Redesigning a nanobody against Escherichia coli YrdB

The target was YrdB, an uncharacterized E. coli protein: MNQAIQFPDREEWDENKKCVCFPALVNGMQLTCAISGESLAYRFTGDTPEQWLASFRQHRWDLEEEAENLIQEQSEDDQGWVWLP

The starting binder was this nanobody: EVQLVESGGGVVQPGRSLRLSCAASGFIFRTYSMHWVRQAPGKGLEWIGNIFVLGRTKYNPSLKSLVTISRDDSTNTLYLQMNSLRAEDTAIYYCARRGGGRGRRSGVDGLAYWGKGTLVTVSS

Here is the predicted structure of the unmutated complex.
Amino acid sequence: MNQAIQFPDREEWDENKKCVCFPALVNGMQLTCAISGESLAYRFTGDTPEQWLASFRQHRWDLEEEAENLIQEQSEDDQGWVWLP
Amino acid sequence: EVQLVESGGGVVQPGRSLRLSCAASGFIFRTYSMHWVRQAPGKGLEWIGNIFVLGRTKYNPSLKSLVTISRDDSTNTLYLQMNSLRAEDTAIYYCARRGGGRGRRSGVDGLAYWGKGTLVTVSS
């Protein structure tokens, strides 16, 4: 299967889900990738949403590569979100 | 500065196994994905696979049954286990890390930090 996966240069903190969310375009269709503040703290330290966003930005390319792998393995949740561990 | 040093190469007989090591310094190793690449004589670079921060791996499909990548974050060391070695596995083996910034992140694209490599020769 040929999947064209692109990551727009957008990210935001989702206060309700307590995560950094970022979009992926899979064959032109958007889905949401996410990594929780807790996971960002475990991986990279940090105590606040601002710090977690900074950690995401510093490691964005590795995190996007990980998200791409999870998309290729069809690891969406029931709402179509791809969660990085 | 980022430094990657491979070791464990040498001459081995076909059918044997070999484990390569890569010692990392100059960056917080446990926060980065790490990659193995090889280059056979007269050939281009061949991406072998990577290991993500929490230990999940991805492999080149053509090599998936022959290799295992692991990491030890307490010693900043990346490993490549190769089994059932064949003459076509003769190559210089490199460990590598992607750089920051925008660009391709597939296979060997975007790998910005490389070791000098370790030579594996599979010969009778």

The site lay mostly on YrdB's helices. It included a patch of Tyr42, Arg43 and Phe44, the rings of His59 and Trp61, and an acidic stretch from Asp62 to Glu73. Residues are numbered sequentially along each chain, not by an antibody scheme. All structures and outcomes here were computed, not measured.

1. The first mutant, Y32H+R98P, changed two binding loops. In CDR1, Tyr32 had rested against target His59, and in CDR3, Arg98 had formed a salt bridge with target Glu65. The pair was predicted to destabilize the complex. His32 only grazed target Asp62, Pro98 lay against target Trp61, and binder Thr31 lost its backbone hydrogen bond to His59. Losing either the ring contact or the charge pair could have been responsible.

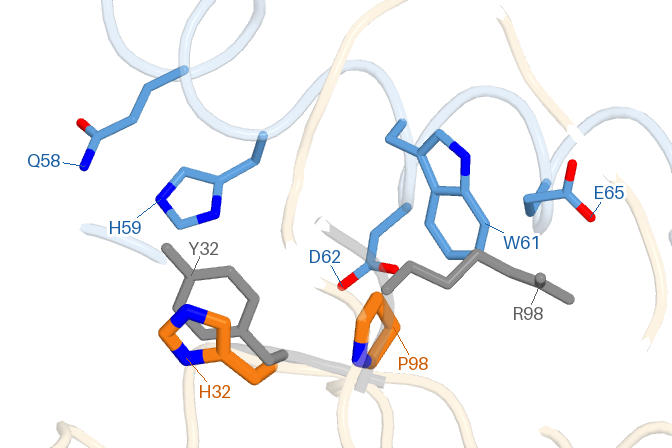
Y32H+R98P, with old side chains gray, new ones orange, and target Gln58, His59, Trp61, Asp62 and Glu65 blue. The close-ups each come from a single predicted structure, whose polar contacts are dashed; the text counts only contacts that most of the models share.

2. R56Y+K58S altered CDR2, where Arg56 had contacted the target's Glu66, Asn69 and Leu70, and Lys58 had hydrogen-bonded to its Gln72. This mutant was expected to hurt. Tyr56 replaced a salt bridge to Glu66 with a hydrogen bond and packing, while Ser58 hardly reached Asn69. Removing two positive charges beside an acidic helix probably cost attraction.

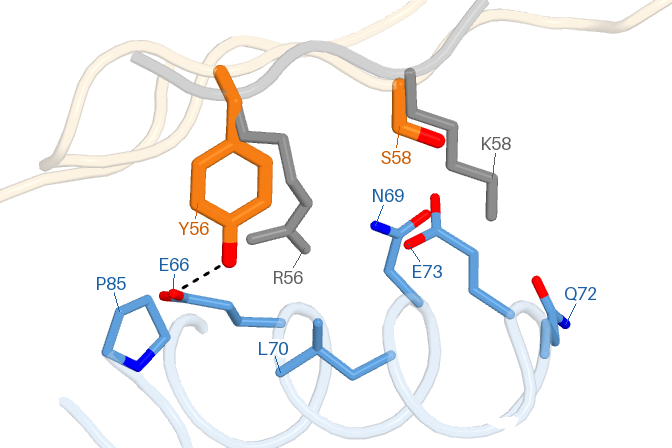
R56Y+K58S with target Glu66, Asn69, Leu70, Gln72 and Glu73.

3. F52K+R98S replaced the CDR2 ring that lay across target Glu65, Glu66 and Asn69, along with the arginine paired with Glu65. It was predicted to be very harmful. No reliable binding arrangement emerged, so there were no new contacts to interpret, and the blame could not be divided.

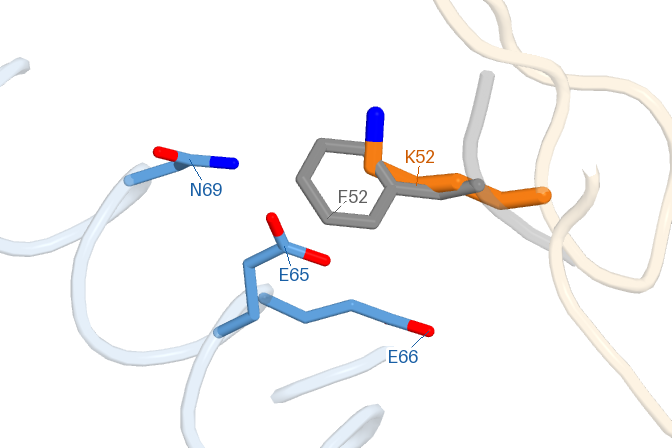
F52K with target Glu65, Glu66 and Asn69.

4. R102D reversed a charge in CDR3. Arg102 had made a salt bridge with target Asp9 but also sat near the positive target Arg60. The substitution was expected to help slightly, giving a new best design so far. Asp102 had no lasting contact with YrdB. Relief from repulsion may have offset the lost bridge in this version of the loop.

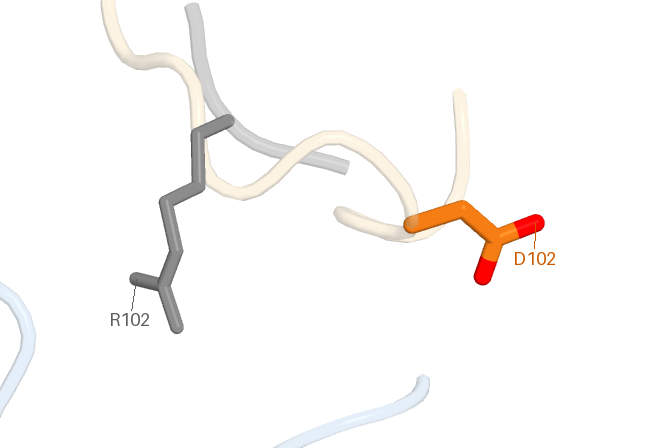
R102D, with the old binder laid onto the new pose and no target residue near enough to draw.

5. T31N changed a CDR1 threonine that leaned on target Phe44 and bonded through its backbone to target His59. It was predicted to destabilize the complex severely. Asn31 still met Phe44, but the hydrogen bond disappeared, as did the contact between binder Leu54 and target Arg43. Threonine's compact, branched side chain may have held the backbone in place.

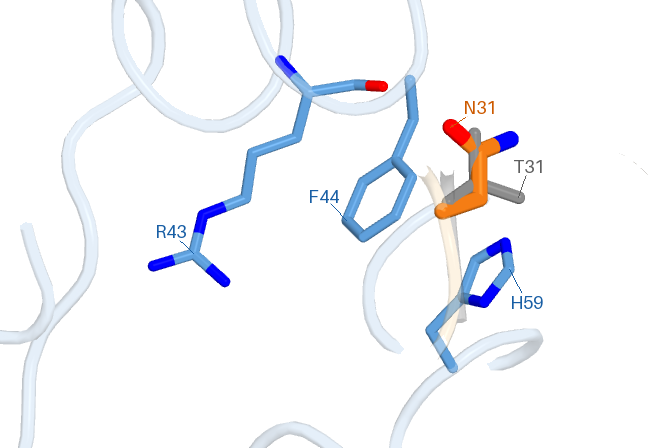
T31N with target Arg43, Phe44 and His59.

6. Next door, Y32N exchanged the ring resting on target His59 for a small amide. This was expected to hurt badly. Asn32 merely brushed target Asp62, and binder Thr31 again lost its bond to His59. Both replacements of Tyr32 coincided with that loss, suggesting that the large ring helped seat CDR1.

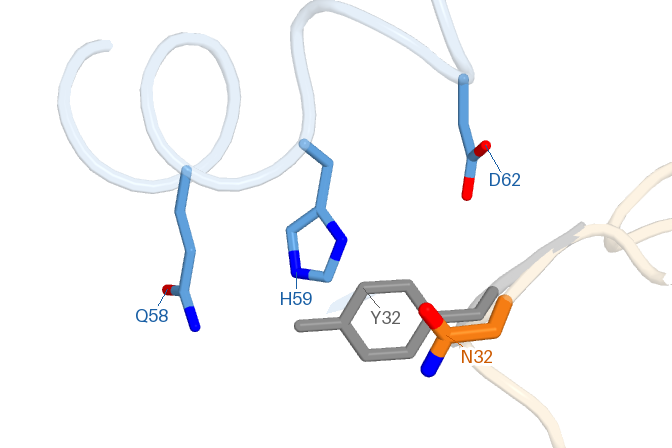
Y32N with target Gln58, His59 and Asp62.

7. S33A+K58R changed CDR1's Ser33, which touched target Asp62 and bonded to it through the backbone, and CDR2's Lys58, which met target Asn69 and Gln72. The pair was predicted to stabilize the complex, and both were kept. Ala33 preserved serine's contacts, which needed no hydroxyl. Arg58 gave up Gln72 and formed a salt bridge with target Glu65. That bridge may have contributed here, although neither substitution was tested alone.

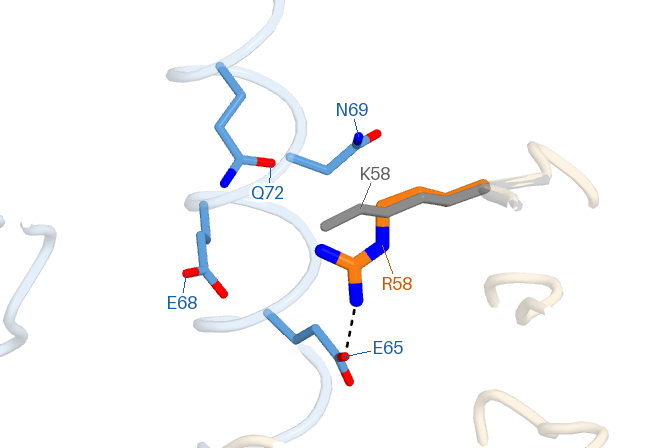
K58R with target Glu65, Glu68, Asn69 and Gln72.

8. G99R+G103P replaced two CDR3 glycines that only skimmed target Trp61. The mutant was predicted to be highly harmful, and the binder could not be placed with confidence. Glycine allows backbone shapes that other residues resist, so this particular loop sequence may have struggled to fit the site.

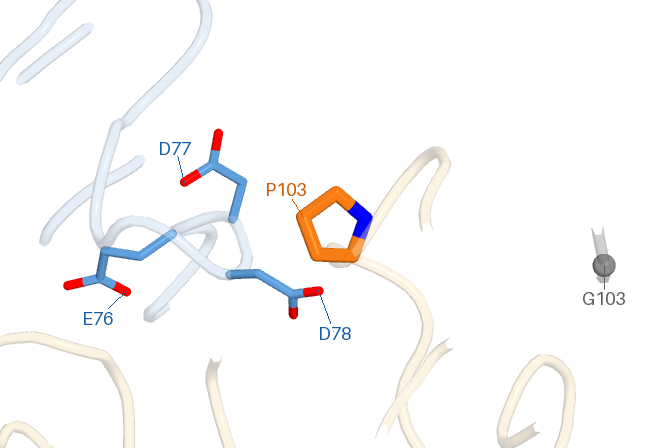
G103P, with the old binder laid onto the new pose, and target Glu76, Asp77 and Asp78.

9. Y32E+R56Q+G100Q+G101R involved all three loops. Tyr32 had touched target His59, Arg56 had by then engaged target Asn69, Leu70 and Glu73, and both glycines had grazed target Trp61. The combination was expected to hurt. Arg101 gained salt bridges to target Asp9 and Glu64, though near the like-charged Arg60, and Gln100 added little. Gln56 lost steady contact, and Glu32 put a negative charge beside target Asp62. Those costs seemingly outweighed the new bridges.

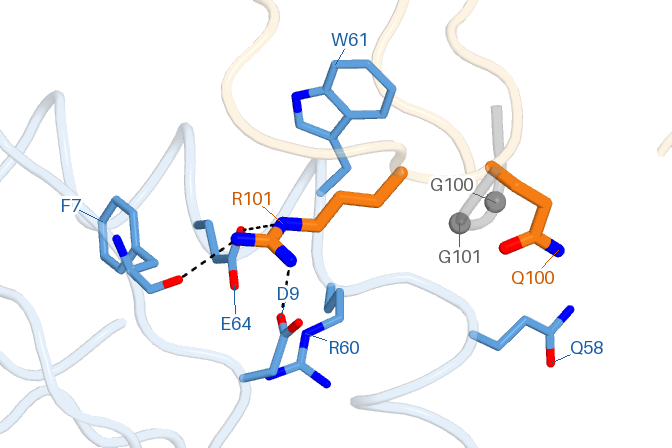
G100Q+G101R with target Phe7, Asp9, Gln58, Arg60, Trp61 and Glu64.

10. R58K+G101M restored lysine where arginine had met target Glu65 and Asn69, and enlarged a glycine at the edge of target Trp61. It was predicted to destabilize the complex. Met101 settled against Trp61, while Lys58 returned to target Gln72 without the salt bridge. Either that loss or reduced backbone freedom at binder position 101 could have mattered.

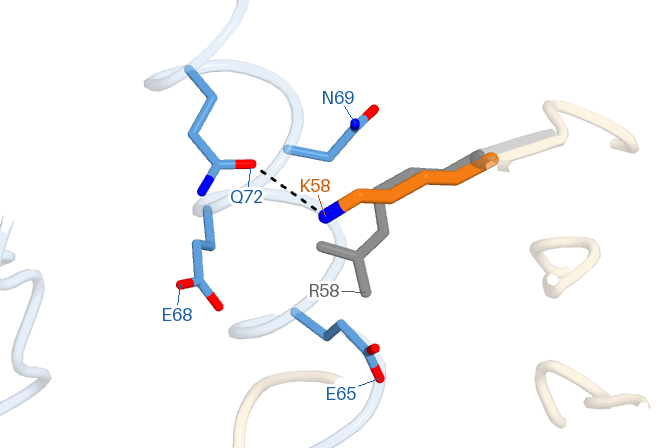
R58K with target Glu65, Glu68, Asn69 and Gln72.

11. G99R+D102R+G103P+S106R reworked CDR3. The first three positions had only brushed target Trp61, and Ser106 had no steady partner. The set was predicted to be helpful and became the best design so far. Arg99 and Pro103 pressed against Trp61, with Pro103 also reaching target Glu64. Arg102 paired with target Asp9, while Arg106 paired with target Glu68 and bonded to the backbone of target Ile5. Closer packing and charge matching probably worked together. G99R+G103P had fared badly as a pair, so their effect evidently depended on the surrounding loop.

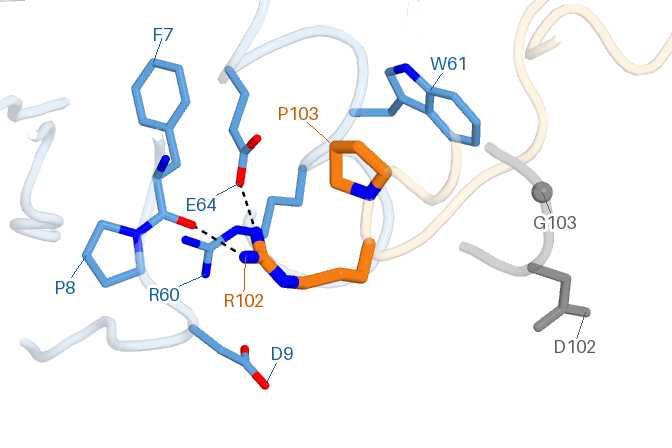
D102R+G103P, with the old binder laid onto the new pose, and target Asp9, Arg60, Trp61 and Glu64.

12. I28T+R58K+V108I+L111F changed three loop residues with no regular target contact, plus Arg58, which by then bridged target Glu65 and Glu68. It was predicted to be harmless but offered no gain and was not kept. Lys58 met target Asn69 and Gln72, and the other three stayed uninvolved. Arg58's bridges thus seemed dispensable in this setting.

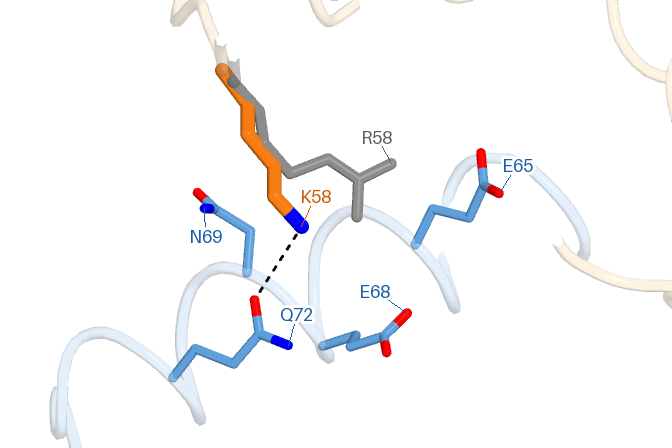
R58K alongside target Glu65, Glu68, Asn69 and Gln72.

13. H35K+R99L replaced CDR1's His35, just within reach of target Glu65, and CDR3's Arg99, which lay on target Trp61. The mutant was expected to hurt greatly. Lys35 formed a salt bridge with Glu65, but binder Arg58 lost its bridges, and Leu99 scarcely met Trp61. Lysine may have competed for an acid that already had partners, or leucine may have loosened CDR3.

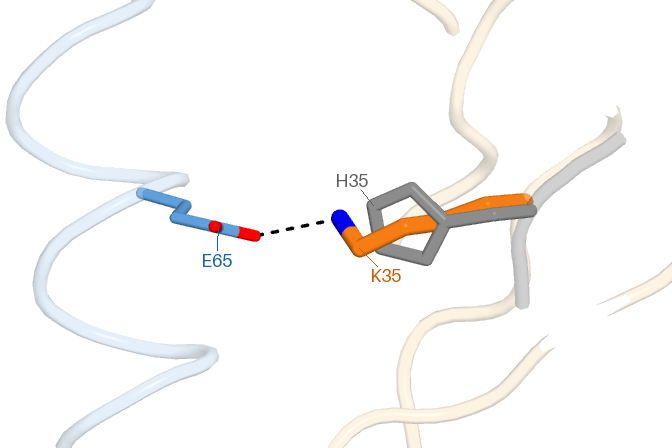
H35K with target Glu65.

14. R98K kept the charge of the CDR3 arginine that touched target Trp61 and paired with target Glu65. It was predicted to destabilize the complex sharply. Lys98 retained both contacts, so they did not explain the result. Nearby, binder Gly101 lost its backbone-to-backbone bond with Trp61, though it still bonded to that residue, and binder Pro103 left target Glu64. Arginine's broad, flat tip perhaps organized the loop in a way lysine could not.

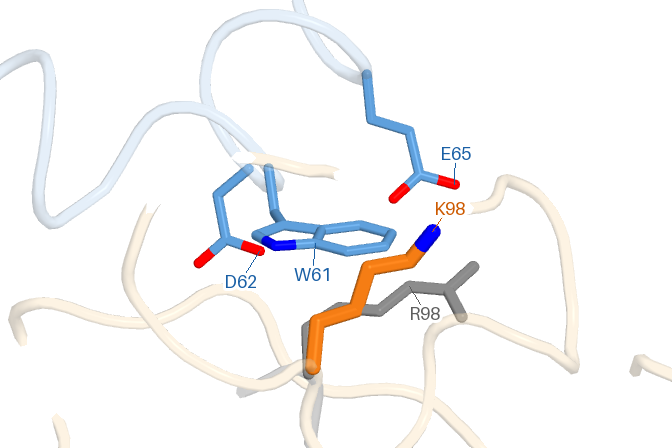
R98K with target Trp61, Asp62 and Glu65.

15. R106Y removed the CDR3 arginine linked to the target's Glu68 and Ile5 backbone. It was expected to make little difference, and the best design so far kept Arg106. Tyr106 found no stable partner, which suggested that the arginine's bonds had contributed little.

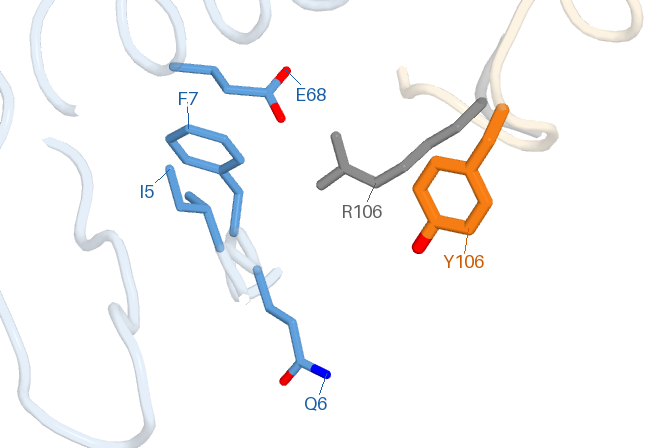
R106Y with target Ile5, Gln6, Phe7 and Glu68.

16. F52N put an amide in place of the CDR2 ring spanning target Glu65, Glu66 and Asn69. The substitution was predicted to be very harmful. Asn52 touched only Glu66, gaining a hydrogen bond there, while binder Arg56 and Arg58 each lost a salt bridge. The ring had probably provided broad packing that also positioned those neighbors.

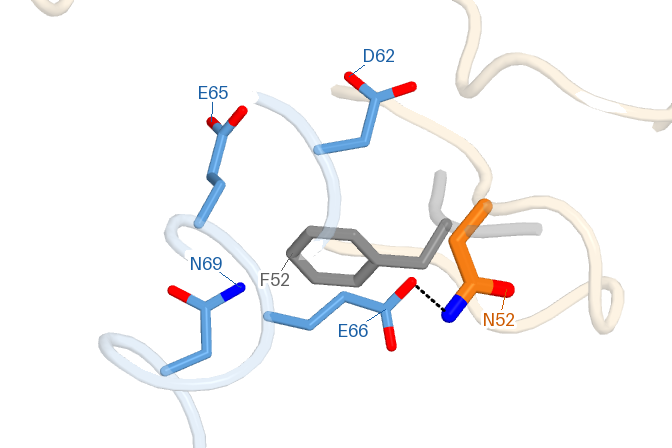
F52N with target Asp62, Glu65, Glu66 and Asn69.

17. H35Y enlarged the CDR1 histidine that lightly touched target Glu65. It was expected to hurt. Tyr35 made only glancing contact with target Asp62 and Glu65, while binder Arg104 left target Trp61 and binder Arg106 changed partners. The larger ring may have nudged CDR3, but its own contacts offered no clear explanation.

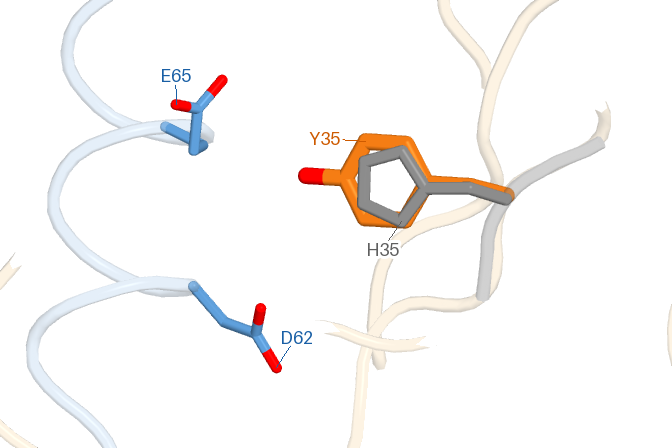
H35Y with target Asp62 and Glu65.

The best design overall was mutant 11, which was predicted to form a far more stable complex than the starting nanobody. It carried S33A+K58R+G99R+G103P+S106R, with position 102 back at its original arginine, and its interface was modelled with confidence.

Its sequence was: EVQLVESGGGVVQPGRSLRLSCAASGFIFRTYAMHWVRQAPGKGLEWIGNIFVLGRTRYNPSLKSLVTISRDDSTNTLYLQMNSLRAEDTAIYYCARRRGGRPRRRGVDGLAYWGKGTLVTVSS

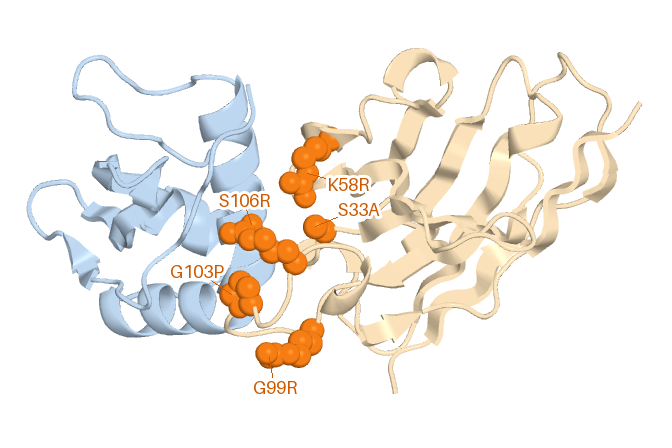
The final complex, with the target pale blue, the binder pale orange, and side chains that differ from the start as orange spheres.

Against YrdB, the predictions favored a binder built on Thr31 and Tyr32 beside target Phe44 and His59, the ring of Phe52 across the acidic helix, and Arg98 at target Trp61 and Glu65. Around that core, they favored a small residue at binder position 33, histidine at 35, positive side chains at 56 and 58, and an arginine-rich CDR3 with Arg99 and Pro103 against target Trp61, a gain seen only when several loop positions changed together. Binder positions 28, 106, 108 and 111 tolerated the substitutions tried. The predictions argued against shrinking the rings at 32 and 52, disturbing Thr31's backbone bond, placing an acid near target Asp62, or treating lysine as a stand-in for Arg98.